Designing a minibinder for a DinB-like protein

How can a small protein cover a site where nonpolar side chains lie among histidines and charges of both signs? Burying a greasy patch is usually favorable, but a polar group stripped of water needs a new partner. That is the problem posed to a 63-residue minibinder by our target, a DinB-like domain-containing protein from Bacillaceae. All structures and binding effects here come from a prediction model, not from laboratory measurement.

Target sequence: MGTLKAWMDYLNSINGKEHDSFFKPYKEGKWSKAAIISHMMFWDRFFYEERLPHMLKGETLVGITAEQVEEMNKKAEEYAHSGITLQEIIDEALKYRQMLLDKLQDEDLSRTFTIKDRKISLQEYVNGEIEHDEHHLKQLKAK

Starting binder: QLSIFEILVLLLEGTDDDEDSIDKNAKAILGQMGFDPNDPEIFAEVRAKVKAKAEEEKARKKQ

A model of the two together, with the target as the first chain:
């Protein structure tokens, strides 16, 4: 099982190199690798800005609709193909993941918050993020 | 321990048990995981989990 840092290790391994193929679709009808990295960055930003402050106060999180998920993913794909460089996407992805790591490093991960009427620990949420990272890392490392 | 799939389902609003909501939620999860939302086997698997969670949530709230 990886850690939140494993995503940064991957980004650093491709950092500073040309990867023109990252802008081609991963498979027909699927995101490009650049779009996958953008997707990860957009959700890290959302985690940091919109969820983490409430989790750290033990508050009830407001959910997100399927339409809002689709819109965020669409925006992340559009950003990746907006004419920016892969390096710019990587730099921003590294920034938001580092901000998450910095904020979490001193927290008690056993603390809880509520989603709907369910109590979730911060550790459980982070484990889910790590699993999501591993899913997309498989896509990014595939040929 | 909760899987990434279960966490994604919990984070979705509108987990009503009507078929349209279940379909929309399953497609959102497939898209977020990078799967083809039109793959019938993967869609059926995710949809079943979304439906089960919607029914579980409805039963919990009836208390």
């Amino acid at each position: 099982m990886g850690t939140l840092k494993a995503w940064m290790d991957y980004l650093n391994s491709i950092n500073g190199k040309e990867h023109d193929s990252f802008f081609k679709p991963y498979k027909e009808g699927k995101w490009s690798k650049a779009a996958i990295i953008s997707h990860m960055m957009f959700w890290d930003r959302f985690f940091y800005e919109e969820r983490l402050p409430h989790m750290l106060k033990g508050e009830t999180l407001v959910g997100i609709t399927a339409e809002q998920v689709e819109e965020m993913n669409k925006k992340a794909e559009e950003y990746a193909h907006s004419g920016i460089t892969l390096q710019e996407i990587i730099d921003e992805a590294l920034k938001y993941r580092q901000m998450l790591l910095d904020k979490l490093q001193d927290e008690d991960l056993s603390r809880t918050f509520t989603i709907k009427d369910r109590k979730i620990s911060l550790q459980e949420y982070v484990n889910g993020e790590i699993e999501h990272d591993e899913h997309h890392l498989k896509q990014l490392k595939a040929k | 321990q909760l899987s990434i799939f279960e966490i994604l389902v919990l984070l979705l609003e509108g987990t009503d048990d009507d078929e349209d909501s279940i379909d929309k939620n399953a497609k959102a999860i497939l898209g977020q995981m990078g799967f083809d939302p039109n793959d019938p086997e993967i869609f059926a698997e995710v949809r079943a989990k979304v439906k089960a969670k919607a029914e579980e949530e409805k039963a919990r709230k009836k208390q």

1. Problem: What does the binder loop swap T15A do? Solution: Predicted binding is unchanged. Thr15 hydrogen-bonds to target Lys116, whereas alanine only grazes it, so that bond appears dispensable. We keep the starting design.

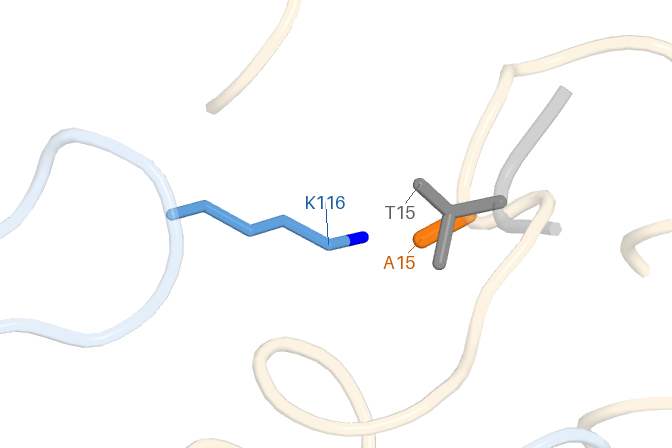
T15A beside target Lys116, with the old side chain gray, the new one orange and target residues blue. Each close-up shows one of several predicted models, with close polar atoms joined by dashes; the text counts only contacts that most of the models share.

2. Problem: How does E13S, in the first helix, fare? Solution: It ranks about the same and is set aside. Serine loses glutamate's contact with target Thr65, but keeps the backbone pairing with target Ile64 and adds a hydrogen bond there, perhaps an even trade.

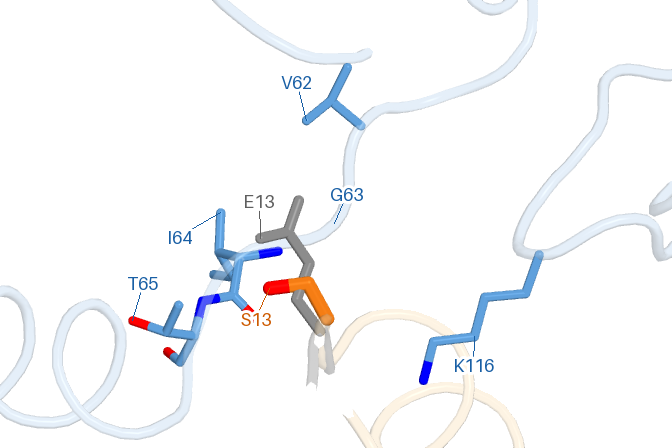
E13S with target Gly63, Ile64, Thr65 and Lys116.

3. Problem: What happens when I4R puts a charge in the first helix? Solution: Predicted binding is improved. Isoleucine rests against target Glu131 and His132. Arginine lies against target Gly128 and Glu131 and forms a salt bridge with Glu129. This acidic stretch probably suits a cation, despite target Arg51 nearby. The mutant becomes the best design so far.

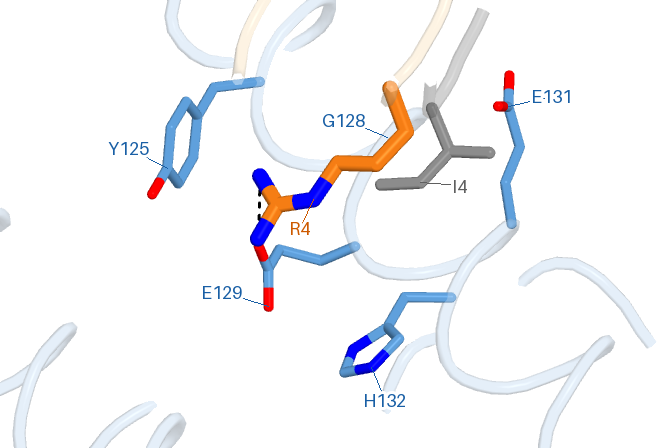
I4R with target Gly128, Glu129, Glu131 and His132.

4. Problem: What follows from D36P, in a loop? Solution: Computed binding goes down. Both residues touch target Lys30, but only aspartate makes a salt bridge with it. Losing that pairing is a likely cause, though proline also constrains the backbone. Asp36 stays.

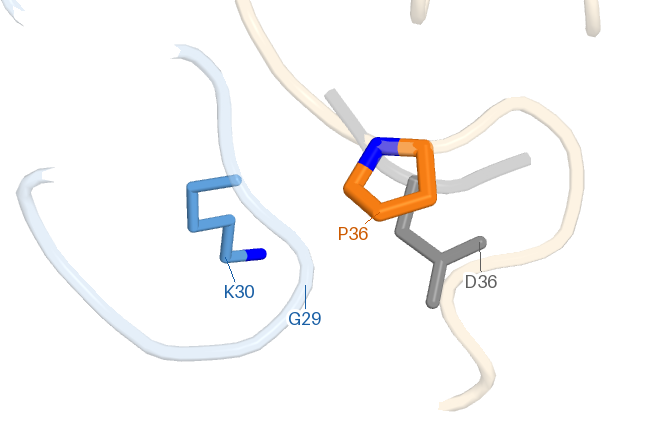
D36P near target Gly29 and Lys30, with the old binder overlaid on the new pose.

5. Problem: And Q1L, at the binder's amino terminus? Solution: The mutant ranks lower and is dropped. Glutamine only brushes target Glu124, and leucine only brushes target Asn127, so the contacts do not explain the result.

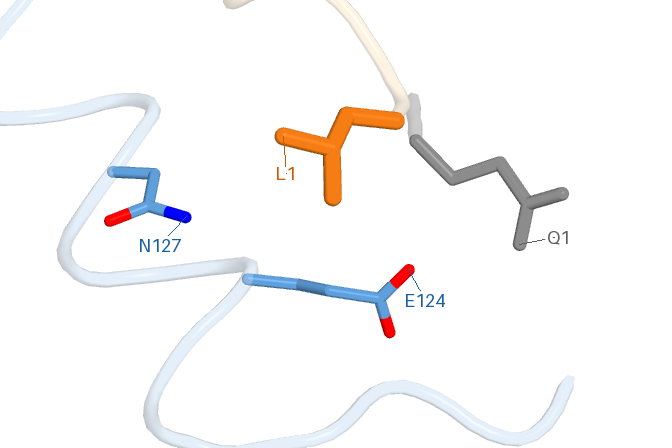
Q1L with target Glu124 and Asn127.

6. Problem: What comes of shortening a second-helix side chain with M33S? Solution: Computed binding goes up, and the swap is carried forward. Methionine leans on target His132, while its backbone hydrogen-bonds to His135 and His136. Serine scarcely reaches these histidines. Binder Arg4 gains a hydrogen bond to the backbone of target Gly128, so the benefit may be indirect.

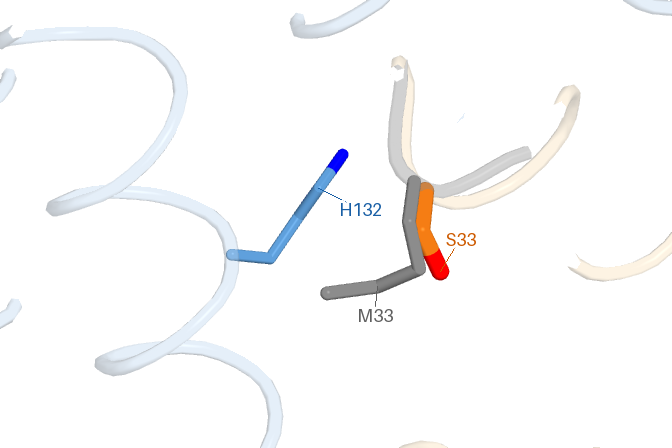
M33S beside target His132.

7. Problem: How does E13I+F35E, in the first helix and a loop, compare? Solution: It ranks higher and becomes the best design so far. Glu13's backbone pairing with target Ile64 and salt bridge to Lys116 give way to isoleucine packed along target Ile64, Thr65 and Ala66. Binder position 35 trades contact with target His135 for a salt bridge to Lys30. The pose shifts, and binder Arg4 gains a salt bridge to target Glu131. Neither swap alone can claim the credit.

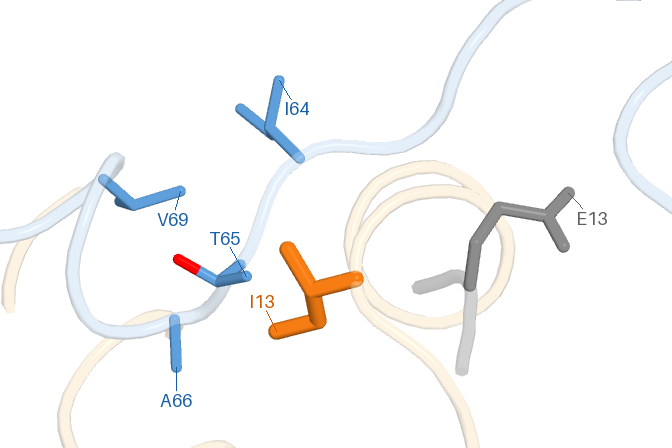
E13I with target Ile64, Thr65, Ala66 and Val69, with the old binder overlaid on the new pose.

8. Problem: What does L8F do in the first helix? Solution: Predicted binding is sharply reduced, so Leu8 stays. Leucine nestles against target Ile120 and Tyr125, while phenylalanine meets Tyr125, Gly128 and Glu129. Binder Leu12 loses contact with target Leu61, suggesting that the ring disturbs the fit of its helix.

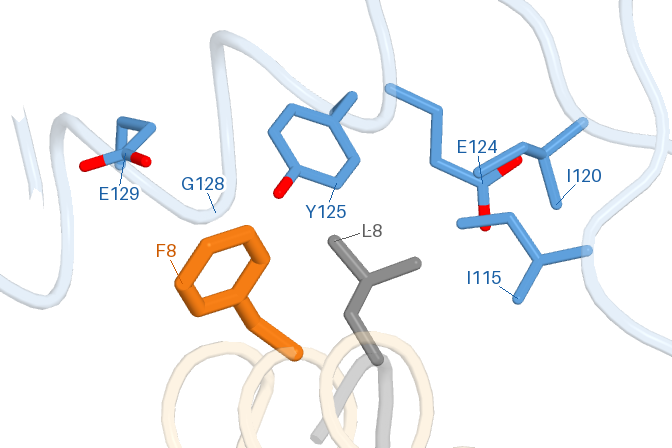
L8F among target Ile120, Tyr125, Gly128 and Glu129.

9. Problem: How does Q32H, in the second helix, turn out? Solution: It is predicted to bind worse and is discarded. Glutamine touches target Trp43 and Val69 and hydrogen-bonds to Asn73. Histidine keeps Trp43 and bonds to target His132, but loses Val69 and Asn73. The flexible amide seems the better match for this partly polar pocket.

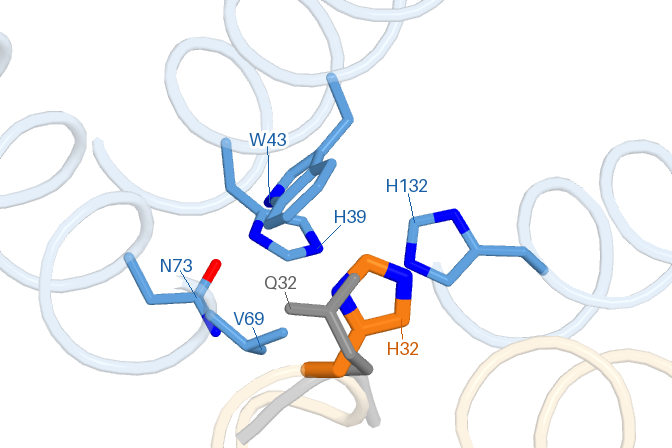
Q32H with target His39, Trp43, Val69, Asn73 and His132.

10. Problem: What about E57W, in the third helix? Solution: Computed binding goes down steeply. Glutamate forms a salt bridge with target Arg118, whereas tryptophan merely lies against it. With binder Arg60 also near that arginine, the negative charge probably provides useful balance. We keep Glu57.

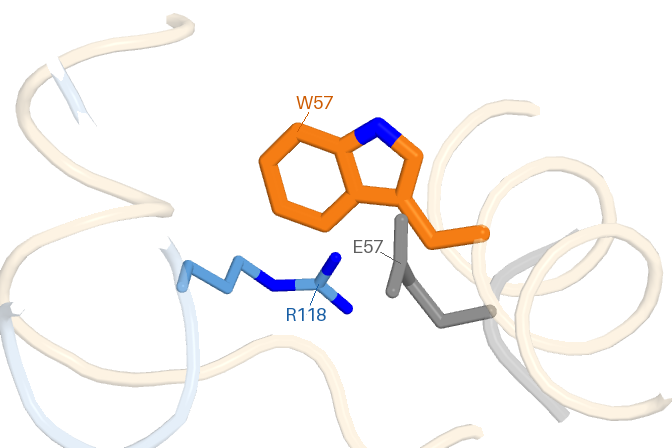
E57W beside target Arg118.

11. Problem: Where does F5I, in the first helix, rank? Solution: Lower, so Phe5 remains. Phenylalanine covers target Gly128 and His132, and its backbone hydrogen-bonds to Glu131. Isoleucine makes no lasting contact, and the pose shifts. The shorter, branched side chain apparently cannot replace the flat ring.

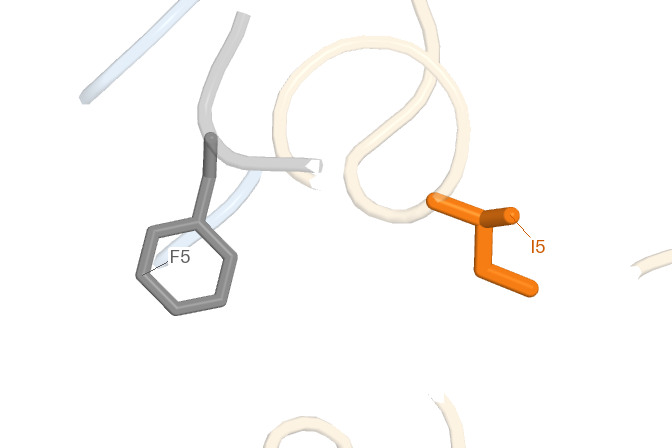
F5I, with the old binder overlaid on the new pose and no target residue near enough to draw.

12. Problem: What does I13S do in the first helix? Solution: The mutant ranks far lower, and Ile13 stays. Serine hydrogen-bonds to the backbone of target Ile64, but the packing along Ile64, Thr65 and Ala66 disappears and the pose shifts. Since serine earlier matched glutamate, nonpolar packing here plausibly supports an arrangement that neither polar residue favors.

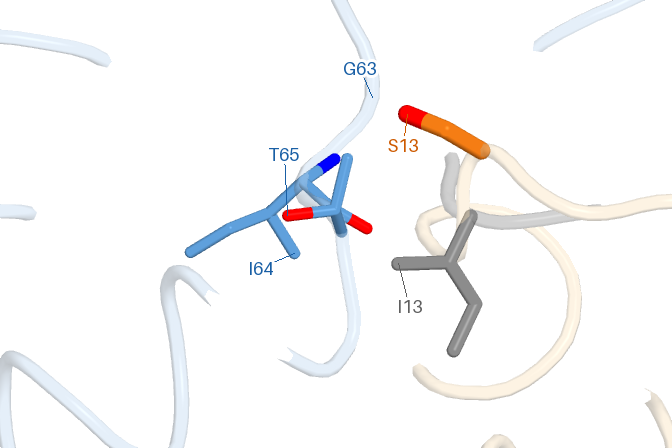
I13S with target Gly63, Ile64 and Thr65, with the old binder overlaid on the new pose.

13. Problem: What if N25Q lengthens a second-helix amide? Solution: Predicted binding is reduced, so we retain Asn25. Asparagine skims target Ala66, and glutamine finds no stable partner. Binder Phe5 and Leu12 lose some packing, but the local contacts offer no clear reason.

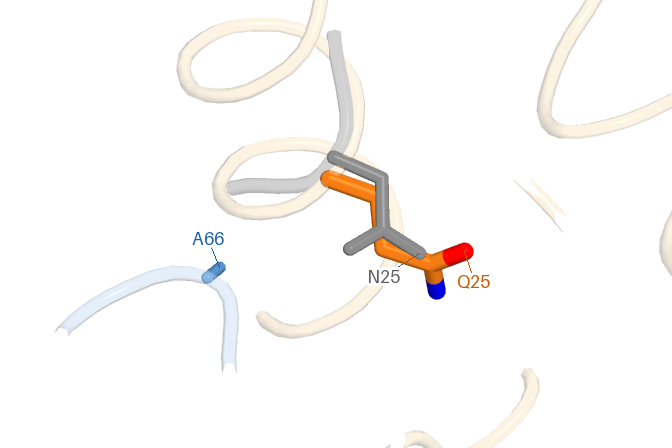
N25Q near target Ala66.

14. Problem: What is the effect of S3T, just before the first helix? Solution: Predicted binding is unchanged, and Ser3 stays. Either residue makes only glancing contact with target Glu131, so the added methyl group seems to have little to act on.

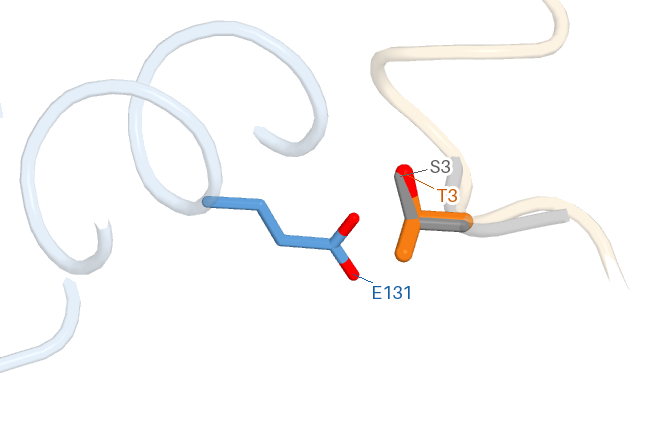
S3T near target Glu131.

15. Problem: What happens when S33M returns methionine to the second helix? Solution: The mutant is predicted to bind better and is now the best design so far. Both residues touch target His135 and hydrogen-bond through their backbone to His135 and Gln139, so these contacts do not explain the gain. The opposite swap helped before E13I+F35E shifted the pose, suggesting that the preference depends on context.

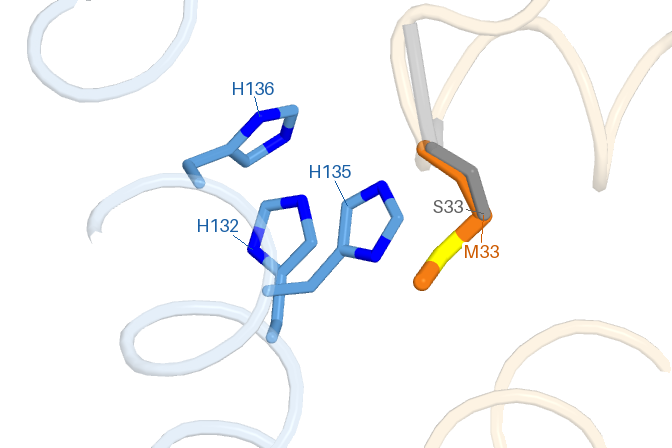
S33M with target His132, His135 and His136.

16. Problem: How does L8F+G14D, in the first helix and the following loop, fare? Solution: It ranks far lower, and neither swap is kept. Phenylalanine again spreads beyond leucine's partner, target Tyr125, onto Gly128 and Glu129. Gly14 has no regular partner, while aspartate touches target Gly63 and pairs backbones with Ile64. L8F was costly alone, so this mutant leaves the share of G14D unclear.

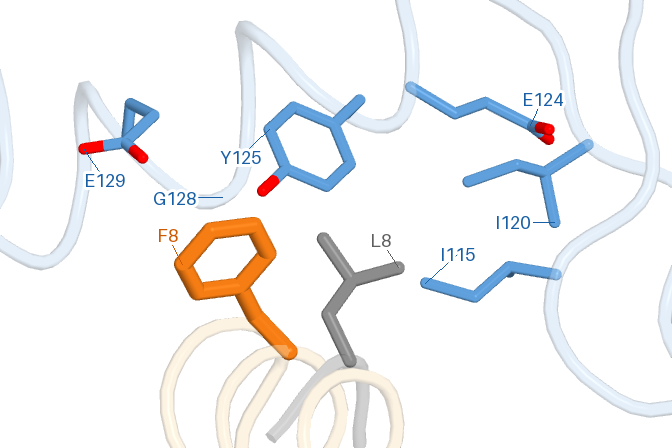
L8F with target Ile115, Ile120, Tyr125, Gly128 and Glu129.

17. Problem: What does Q32D do in the second helix? Solution: Computed binding goes far down, so Gln32 stays. Aspartate preserves the backbone hydrogen bonds to target His39, His132 and His136 and the bond to Asn73. It loses the hydrogen bond to target Trp43 and the packing against Trp43 and Val69. As with histidine, glutamine's reach and neutral amide appear hard to replace.

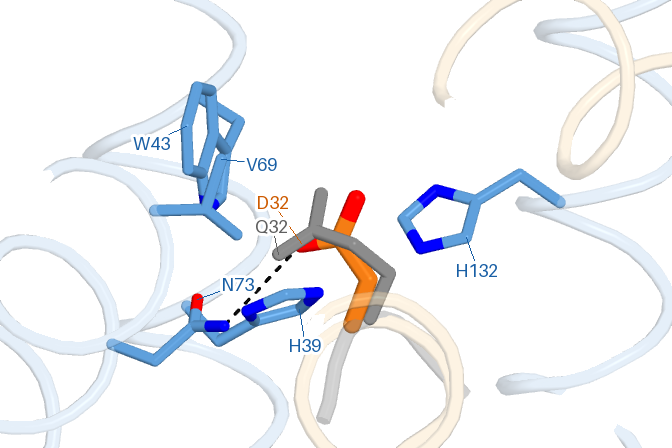
Q32D with target His39, Trp43, Val69, Asn73 and His132.

18. Problem: And the loop swap G14D by itself? Solution: It is predicted to bind much worse and is dropped. Where glycine has no lasting contact, aspartate just reaches target Lys116. The nearby binder backbone gains hydrogen bonds to that lysine, while binder Leu12 leaves target Leu61. Glycine may allow a turn that preserves this packing.

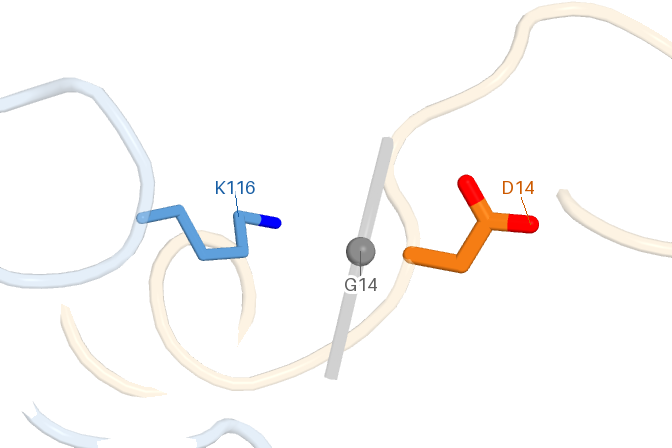
G14D beside target Lys116.

The best design overall is mutant 15, which carries I4R+E13I+F35E relative to the start. It ranks far higher than the starting binder, and its interface is predicted with confidence.

Final binder: QLSRFEILVLLLIGTDDDEDSIDKNAKAILGQMGEDPNDPEIFAEVRAKVKAKAEEEKARKKQ

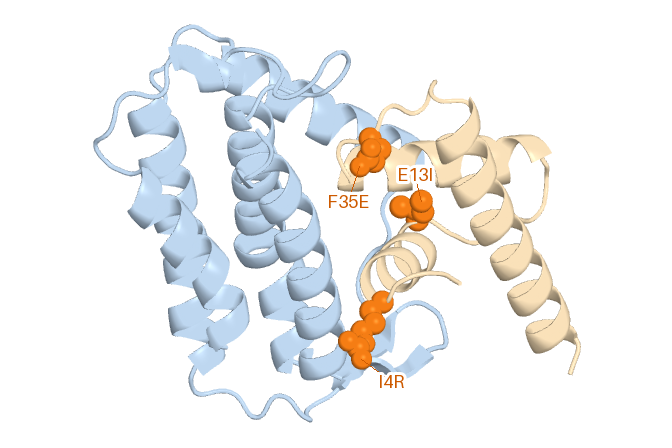
The final complex, with the target pale blue, the binder pale orange and side chains that differ from the start as orange spheres.

What, then, does this target want? Along the binder's first helix, the predictions favor a cation followed by closely fitted nonpolar side chains. Arg4 pairs with target Glu131, the Phe5 ring covers target Gly128 and His132, and Leu8 meets target Tyr125. Leu12 lies against target Leu61 and Ile115, and Ile13 against target Ile64 and Thr65.

In the second helix, they favor the Gln32 amide between target Trp43 and Asn73 and, in the final pose, Met33 beside target His135. Complementary charges complete the modelled interface, with binder Lys24, Glu35, Glu57 and Arg60 meeting target Glu67, Lys30, Arg118 and Asp117, respectively.

In the binder, the predictions most strongly disfavor phenylalanine at 8, serine replacing Ile13, aspartate at 14 or 32, and tryptophan at 57. They also favor leaving Gln1, Phe5, Asn25 and Asp36 alone. A new contact seems to be worth little if it disturbs the packing around it.